The target is a nucleotidyltransferase domain-containing protein from a Bacteroidales bacterium, and the sequence used may represent a single domain of it: MNIAIQNLASDLKSRFPEICFAFLFGSSQDGEVREGADIDLAVWLEDPSKRAELIPRIIGVVEAVVPRISCDLTLLNDAGEQLAFEALTGRELFIRDEAMDHYAAWYSLTCREYEDTIAWMKKQLLYRGYEVQWDH

Its binding site spans helices, strands and loops, and mixes nonpolar and charged side chains. The starting binder is a 117-residue nanobody: QVQLQESGGGLVQPGGSLRLSCAASGFTVDDANMRWYRQAPGEEREFVAFIFPGSDRTNYADSVKGRFTISRDNGKNTLYLQMNSLKPEDTAVYFCVALLRDGTYSWGQGTQVTVSS

Here is the predicted structure of the unmutated complex.
């Protein structure tokens, strides 16, 4: 099934002022989702202490827009560097103008931590005699 | 000191094409998340496209996908936006944005694109 990504982004942005920025990632980022599959949504909340209220509401909106799938929601406020990097290289839904400082700081930290992890992994693989090429 | 200068805007008929340029100084465009945004009168700024540092991986708003192409020329330290099949709804001021690895970012001053018959 194909999802209307623009409609999803618009609905999330209008209904949840608490979301500073959001991405689709994984196999759903191009809008093609099989029945029974997950849609991988990543969000940054302005106030993550409200996650218990907000997470079910966000999932409910996504599943109403894209019926017969489940939403797998990642909270970028807590995500590890590999998952965060996967999200930031995914499909950008929106970044609010007023959240640009938060996004820029998160982008900087995520890229630096991911590159440090990749450099360490390359060193371990070269020690074992492998050559590796990594994407950004 | 980071500087961004957009050019290439203008008046064009529906179905026409334009190429916007964003000349950068103070940093290398290949090292930055380079972006285009646009703002129509009375509306919020809207994401158009970005290109990842060190690669040709790109991201587009749905409203422009298939019509617009973001690219860079590292030799000229310049970001481009090729806009084809232009529509009246593409009328806006277009801004170049650079997001650097250290978390700093800068906006250009913008270039006007007007699509009308």

All structures and binding effects described here are computed rather than measured. Residues are numbered sequentially along each chain, without an antibody numbering scheme. Each mutant is made from, and compared with, the best design so far, called the parent.

The R57H variant is predicted to gain affinity over the starting design. In the binder's CDR2, Arg57 rests against target Thr89 and hydrogen bonds to its backbone, and histidine does the same with a shorter, largely neutral side chain. Elsewhere, binder Arg35 loses a hydrogen bond to target Tyr103, so the contacts do not explain the gain. This mutant becomes the parent.

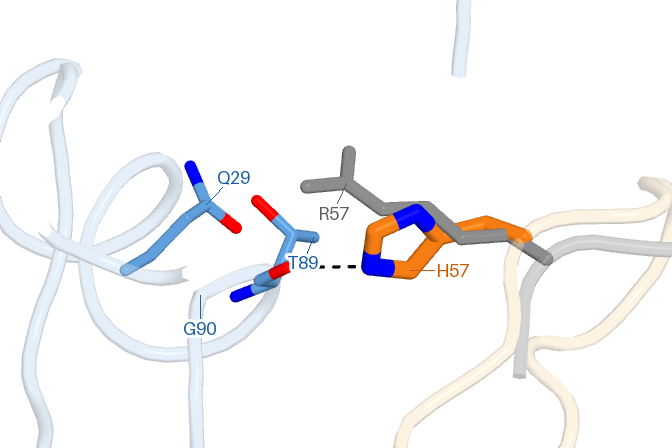
R57H is shown beside target Gln29, Thr89 and Gly90, with the old side chain in gray, the new one in orange and target residues in blue. Here and below, any dashes link polar atoms that lie close in one sampled model; some don't hold up in repeat predictions, and the text doesn't count them.

Judged against the parent, L99G confers greatly diminished predicted binding. Leu99, in the binder's CDR3, lies against Tyr103, Ala104 and Tyr107 on a target helix, whereas the glycine mutant cannot be placed reliably on the target. Removing the side chain probably leaves this nonpolar patch uncovered and may also loosen the loop.

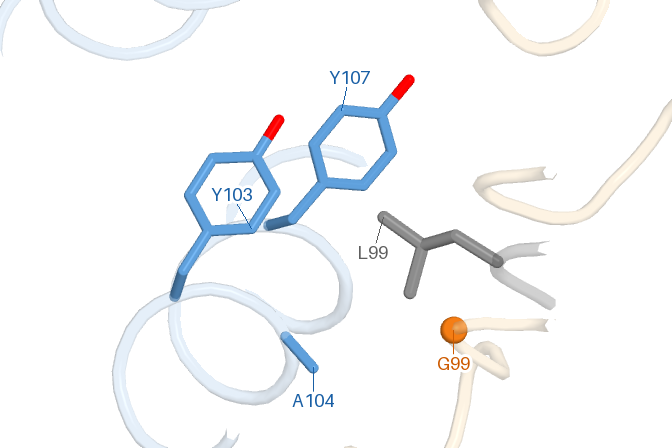
L99G is shown with target Tyr103, Ala104 and Tyr107.

The computed binding outcome for Y105A, relative to the parent, is a loss. The binder's CDR3 Tyr105 covers target Met100, Asp101 and Ala104 and hydrogen bonds to Asp101, but alanine scarcely reaches them. Binder Leu99 also loses contact with target Ala104. Although binder Tyr37 and Trp107 now meet target Met100, they apparently cannot replace the ring and its hydroxyl, and tyrosine is retained.

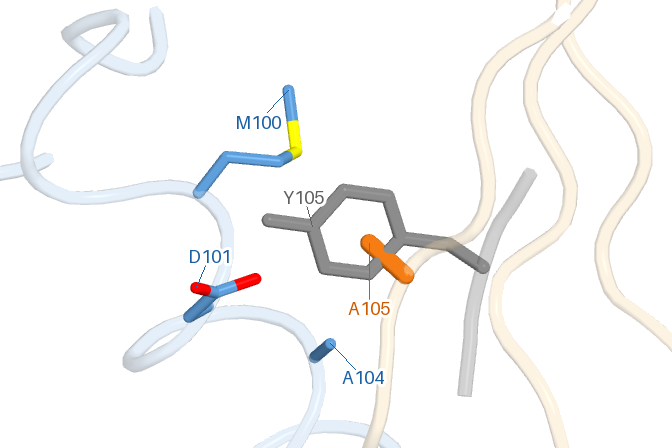
Y105A is shown with target Met100, Asp101 and Ala104.

Our calculations indicate that N59Q favors complex formation. In the parent's CDR2, Asn59 contacts target Arg91 and hydrogen bonds to the backbone of Gly90 and Glu92. Glutamine keeps the Arg91 contact and the Glu92 bond and adds packing against Glu92, while the Gly90 bond disappears, as does one between the backbone of binder Tyr60 and target Arg91. The longer amide may fit this strand well enough to outweigh those losses. R57H/N59Q is carried forward.

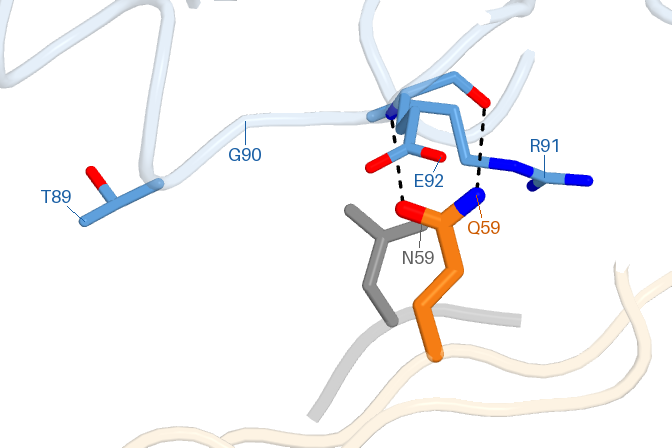
N59Q is shown with target Thr89, Gly90, Arg91 and Glu92.

The G103E mutant looks like a large step backward in predicted binding. Gly103 in the parent's CDR3 only grazes target Ala104 and Ser108, and with glutamate there is no dependable model of the complex. The loop may need glycine's small size or backbone freedom where it passes the helix, so the change is discarded.

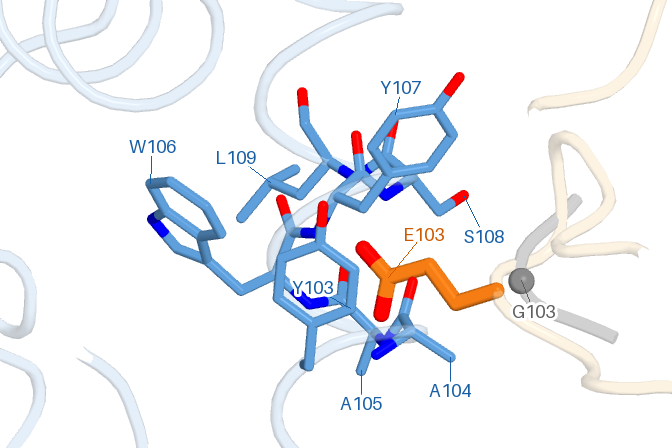
G103E is laid onto the parent's pose beside the target stretch from Tyr103 to Leu109.

For Q59K, modelled binding is lower. Binder Gln59 lies along target Arg91 and Glu92, whereas lysine contacts target Gly90, hydrogen bonds to Gln29 and forms a salt bridge with Asp30. A new charge pair need not be a net benefit, since both partners must shed water, and here it seems not to repay the lost strand contacts. Glutamine stays.

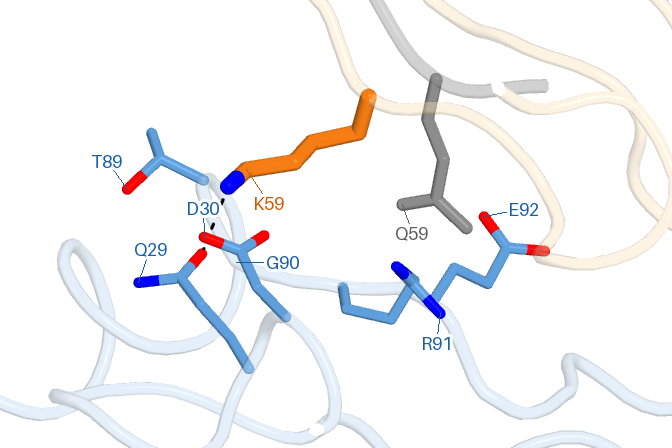
Q59K is shown with target Gln29, Asp30 and Thr89 through Glu92.

The L100F variant is expected to keep roughly the affinity of the parent. Leucine and phenylalanine at this binder CDR3 position both make only glancing contact with target Tyr107, so the larger ring probably buries little additional target surface. A hydrogen bond appears between binder Gln59 and target Gln29 without evident benefit, and the parent is unchanged.

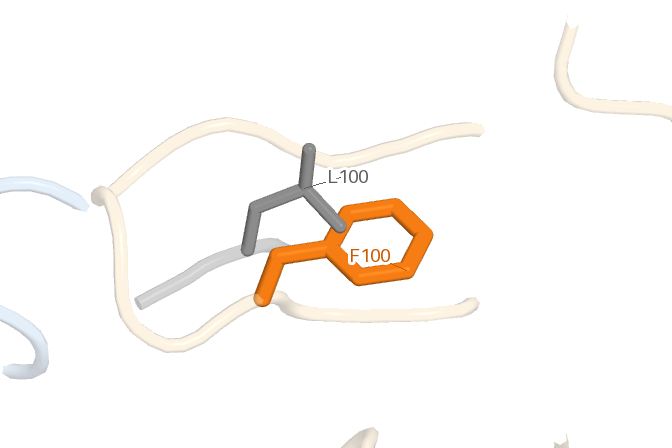
L100F is shown with no target residue close enough to be drawn.

Judged against the parent, G103R confers diminished binding in the calculations. Where the binder's glycine only skims the helix, arginine presses against target Ala105 and Ser108, and binder Gln59 again bonds to target Gln29. The penalty is milder than with glutamate, but losses with both charges suggest that bulk or reduced backbone freedom is the shared problem. Glycine is kept.

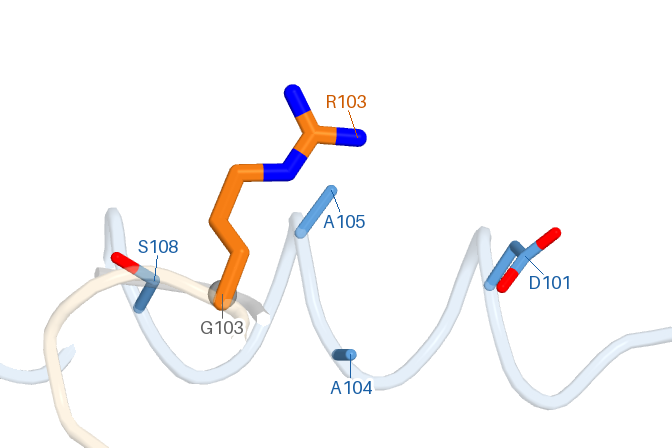
G103R is shown with target Asp101, Ala104, Ala105 and Ser108.

The predicted outcome for N33R, with the parent as the point of comparison, is a large loss of binding. Asn33 in the binder's CDR1 sits against target Tyr107, and the arginine mutant has no well-defined bound arrangement. A long, charged side chain is plausibly hard to accommodate beside this aromatic surface, and the change is dropped.

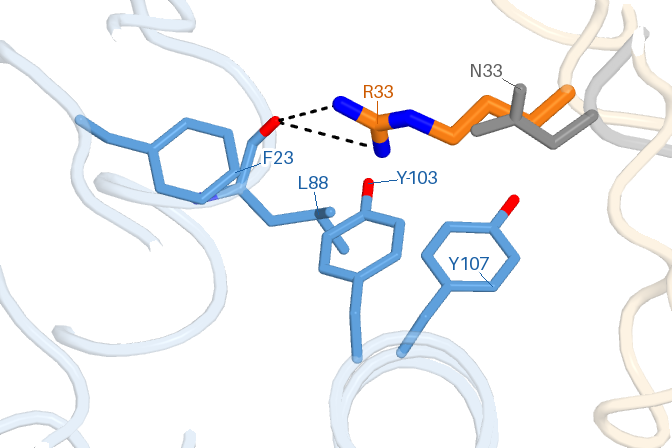
N33R is shown with target Phe23, Leu88, Tyr103 and Tyr107.

Our calculations indicate that L99D strongly disfavors complex formation. The packing of binder Leu99 against target Tyr103, Ala104 and Tyr107 gives way to a complex too uncertain to interpret. Aspartate is close to leucine in size, but burying its charge would be costly. Together with L99G, this suggests that the position needs nonpolar bulk, and the parent stands.

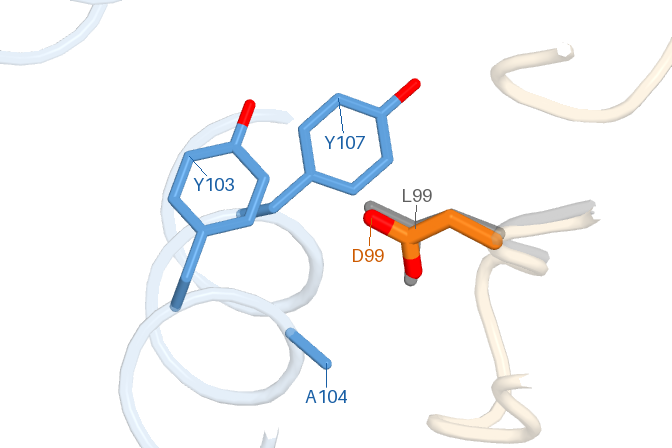
L99D is laid onto the parent's pose beside target Tyr103, Ala104 and Tyr107.

The N33A/F52Y/P53M/L99M mutant looks like an improvement in predicted binding. In the binder's CDR1, Ala33 preserves the contact that asparagine makes with target Tyr107. In CDR2, Tyr52 keeps phenylalanine's contacts with target Leu88 and Thr89 and extends to Phe85 and Cys111, while binder Met53 settles against target Tyr107, which proline hardly reaches. In CDR3, Met99 covers target Tyr103, Ala104 and Tyr107 as leucine does, and its backbone adds a hydrogen bond to Tyr107.

Elsewhere, binder Arg35 and Tyr37 gain packing against target Tyr103 and Glu92, respectively, and binder Gln59 bonds to target Gln29. Binder Lys65 is no longer near the like charge of target Arg91, although binder Tyr105 loses its packing against target Asp101. Fuller enclosure of the nonpolar surface around target Tyr107 is a reasonable explanation for the gain, but no single change can be credited. All four pass into the new parent.

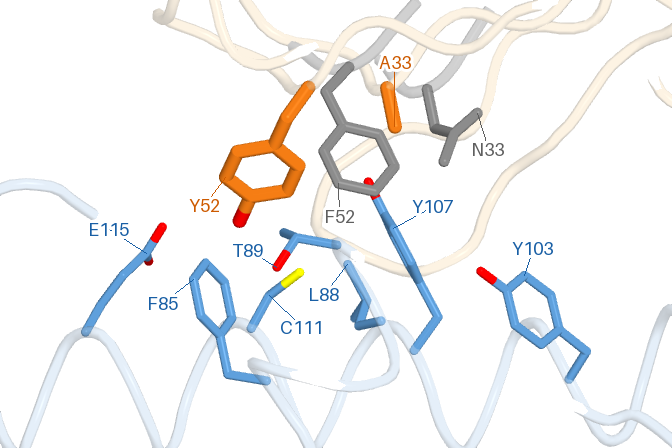
F52Y and N33A are shown with target Phe85, Leu88, Thr89, Tyr103, Tyr107, Cys111 and Glu115.

For R35Y, computed binding is far lower. Arg35 in the binder's CDR1 forms a salt bridge with target Glu92 and both touches and hydrogen bonds to target Tyr103. The tyrosine mutant yields no trustworthy placement, probably because a rigid, neutral ring cannot reproduce arginine's charge pairing in the same space. Arginine remains.

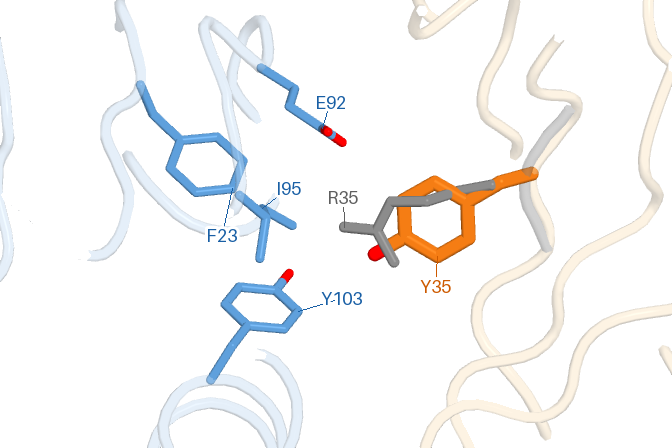
R35Y is laid onto the parent's pose beside target Phe23, Glu92, Ile95 and Tyr103.

The D102A variant is predicted to keep about the same affinity as the parent. Asp102 in the binder's CDR3 hydrogen bonds to target Ser108 through its own backbone, and alanine preserves that bond. The carboxylate therefore appears dispensable, but its removal offers no clear advantage and is not adopted.

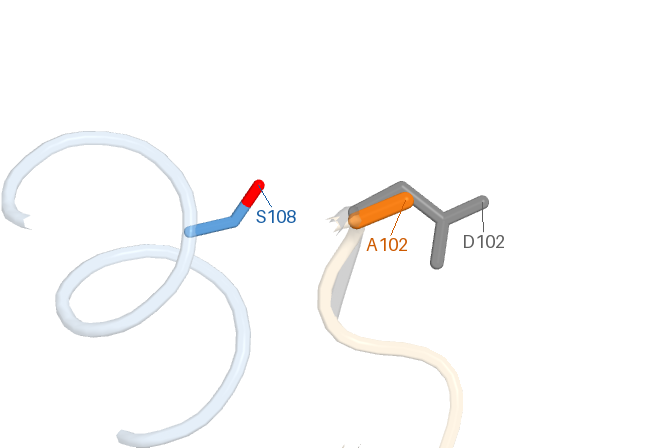
D102A is shown with target Ser108.

Judged against the parent, L100I confers sharply diminished predicted binding. Binder Leu100 only brushes target Tyr107, and isoleucine is similarly marginal against target Ser108, so the contacts do not account for the loss. Because phenylalanine is tolerated in an earlier parent, one possibility is that isoleucine's branch next to the backbone disturbs the shape of CDR3. Leucine is retained.

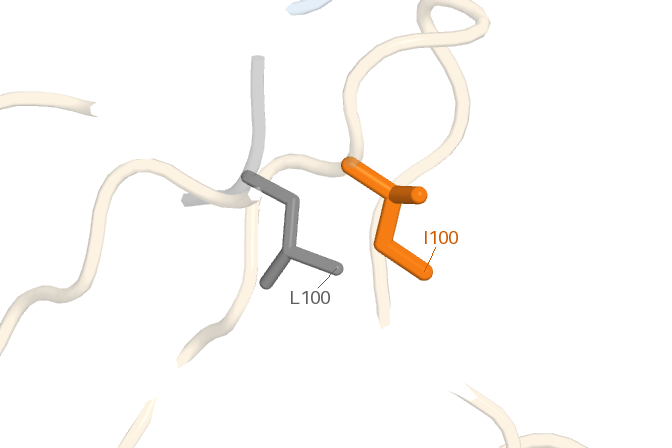
L100I is shown with no target residue near enough to be included.

The modelled binding outcome for R101M, relative to the parent, is essentially neutral. Arg101 in the binder's CDR3 lies against target Glu115 and forms a salt bridge with it. Methionine gives up that charge pair but contacts target Arg112 and Glu115, and its backbone still bonds to target Ser108. Either packing compensates or the salt bridge contributes little, and the change is not carried forward.

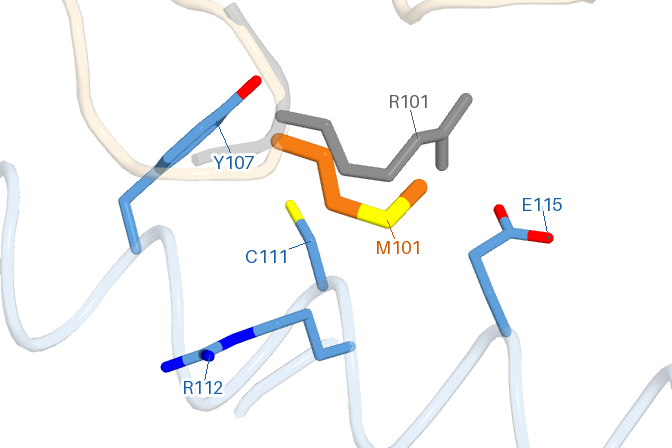
R101M is shown with target Tyr107, Cys111, Arg112 and Glu115.

The best design overall is N33A/F52Y/P53M/R57H/N59Q/L99M, which has a confidently modelled interface and is predicted to bind far better than the starting nanobody: QVQLQESGGGLVQPGGSLRLSCAASGFTVDDAAMRWYRQAPGEEREFVAFIYMGSDHTQYADSVKGRFTISRDNGKNTLYLQMNSLKPEDTAVYFCVAMLRDGTYSWGQGTQVTVSS

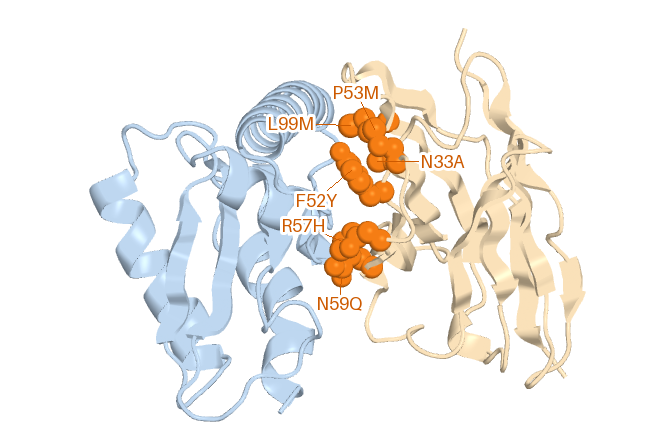
The final complex is shown with the target in pale blue, the binder in pale orange and the side chains that differ from the start as orange spheres.

The predictions favor a binder that covers target Tyr103, Ala104 and Tyr107 with nonpolar side chains. On the binder, this means leucine or methionine at position 99, with Ala33, Tyr52, Met53 and Met99 favored as a set, and Tyr105 extending the coverage toward target Met100 and Asp101. Beside this patch, they favor binder Arg35 paired with target Glu92, and binder His57 and Gln59 along the target segment from Thr89 to Glu92. Binder positions 101 and 102 bond to target Ser108 through their backbones, and each tolerates the uncharged replacement tested. The changes to avoid in the binder are glycine or aspartate at 99, arginine at 33, tyrosine at 35, lysine at 59, isoleucine at 100, alanine at 105, and a large charged side chain in place of Gly103.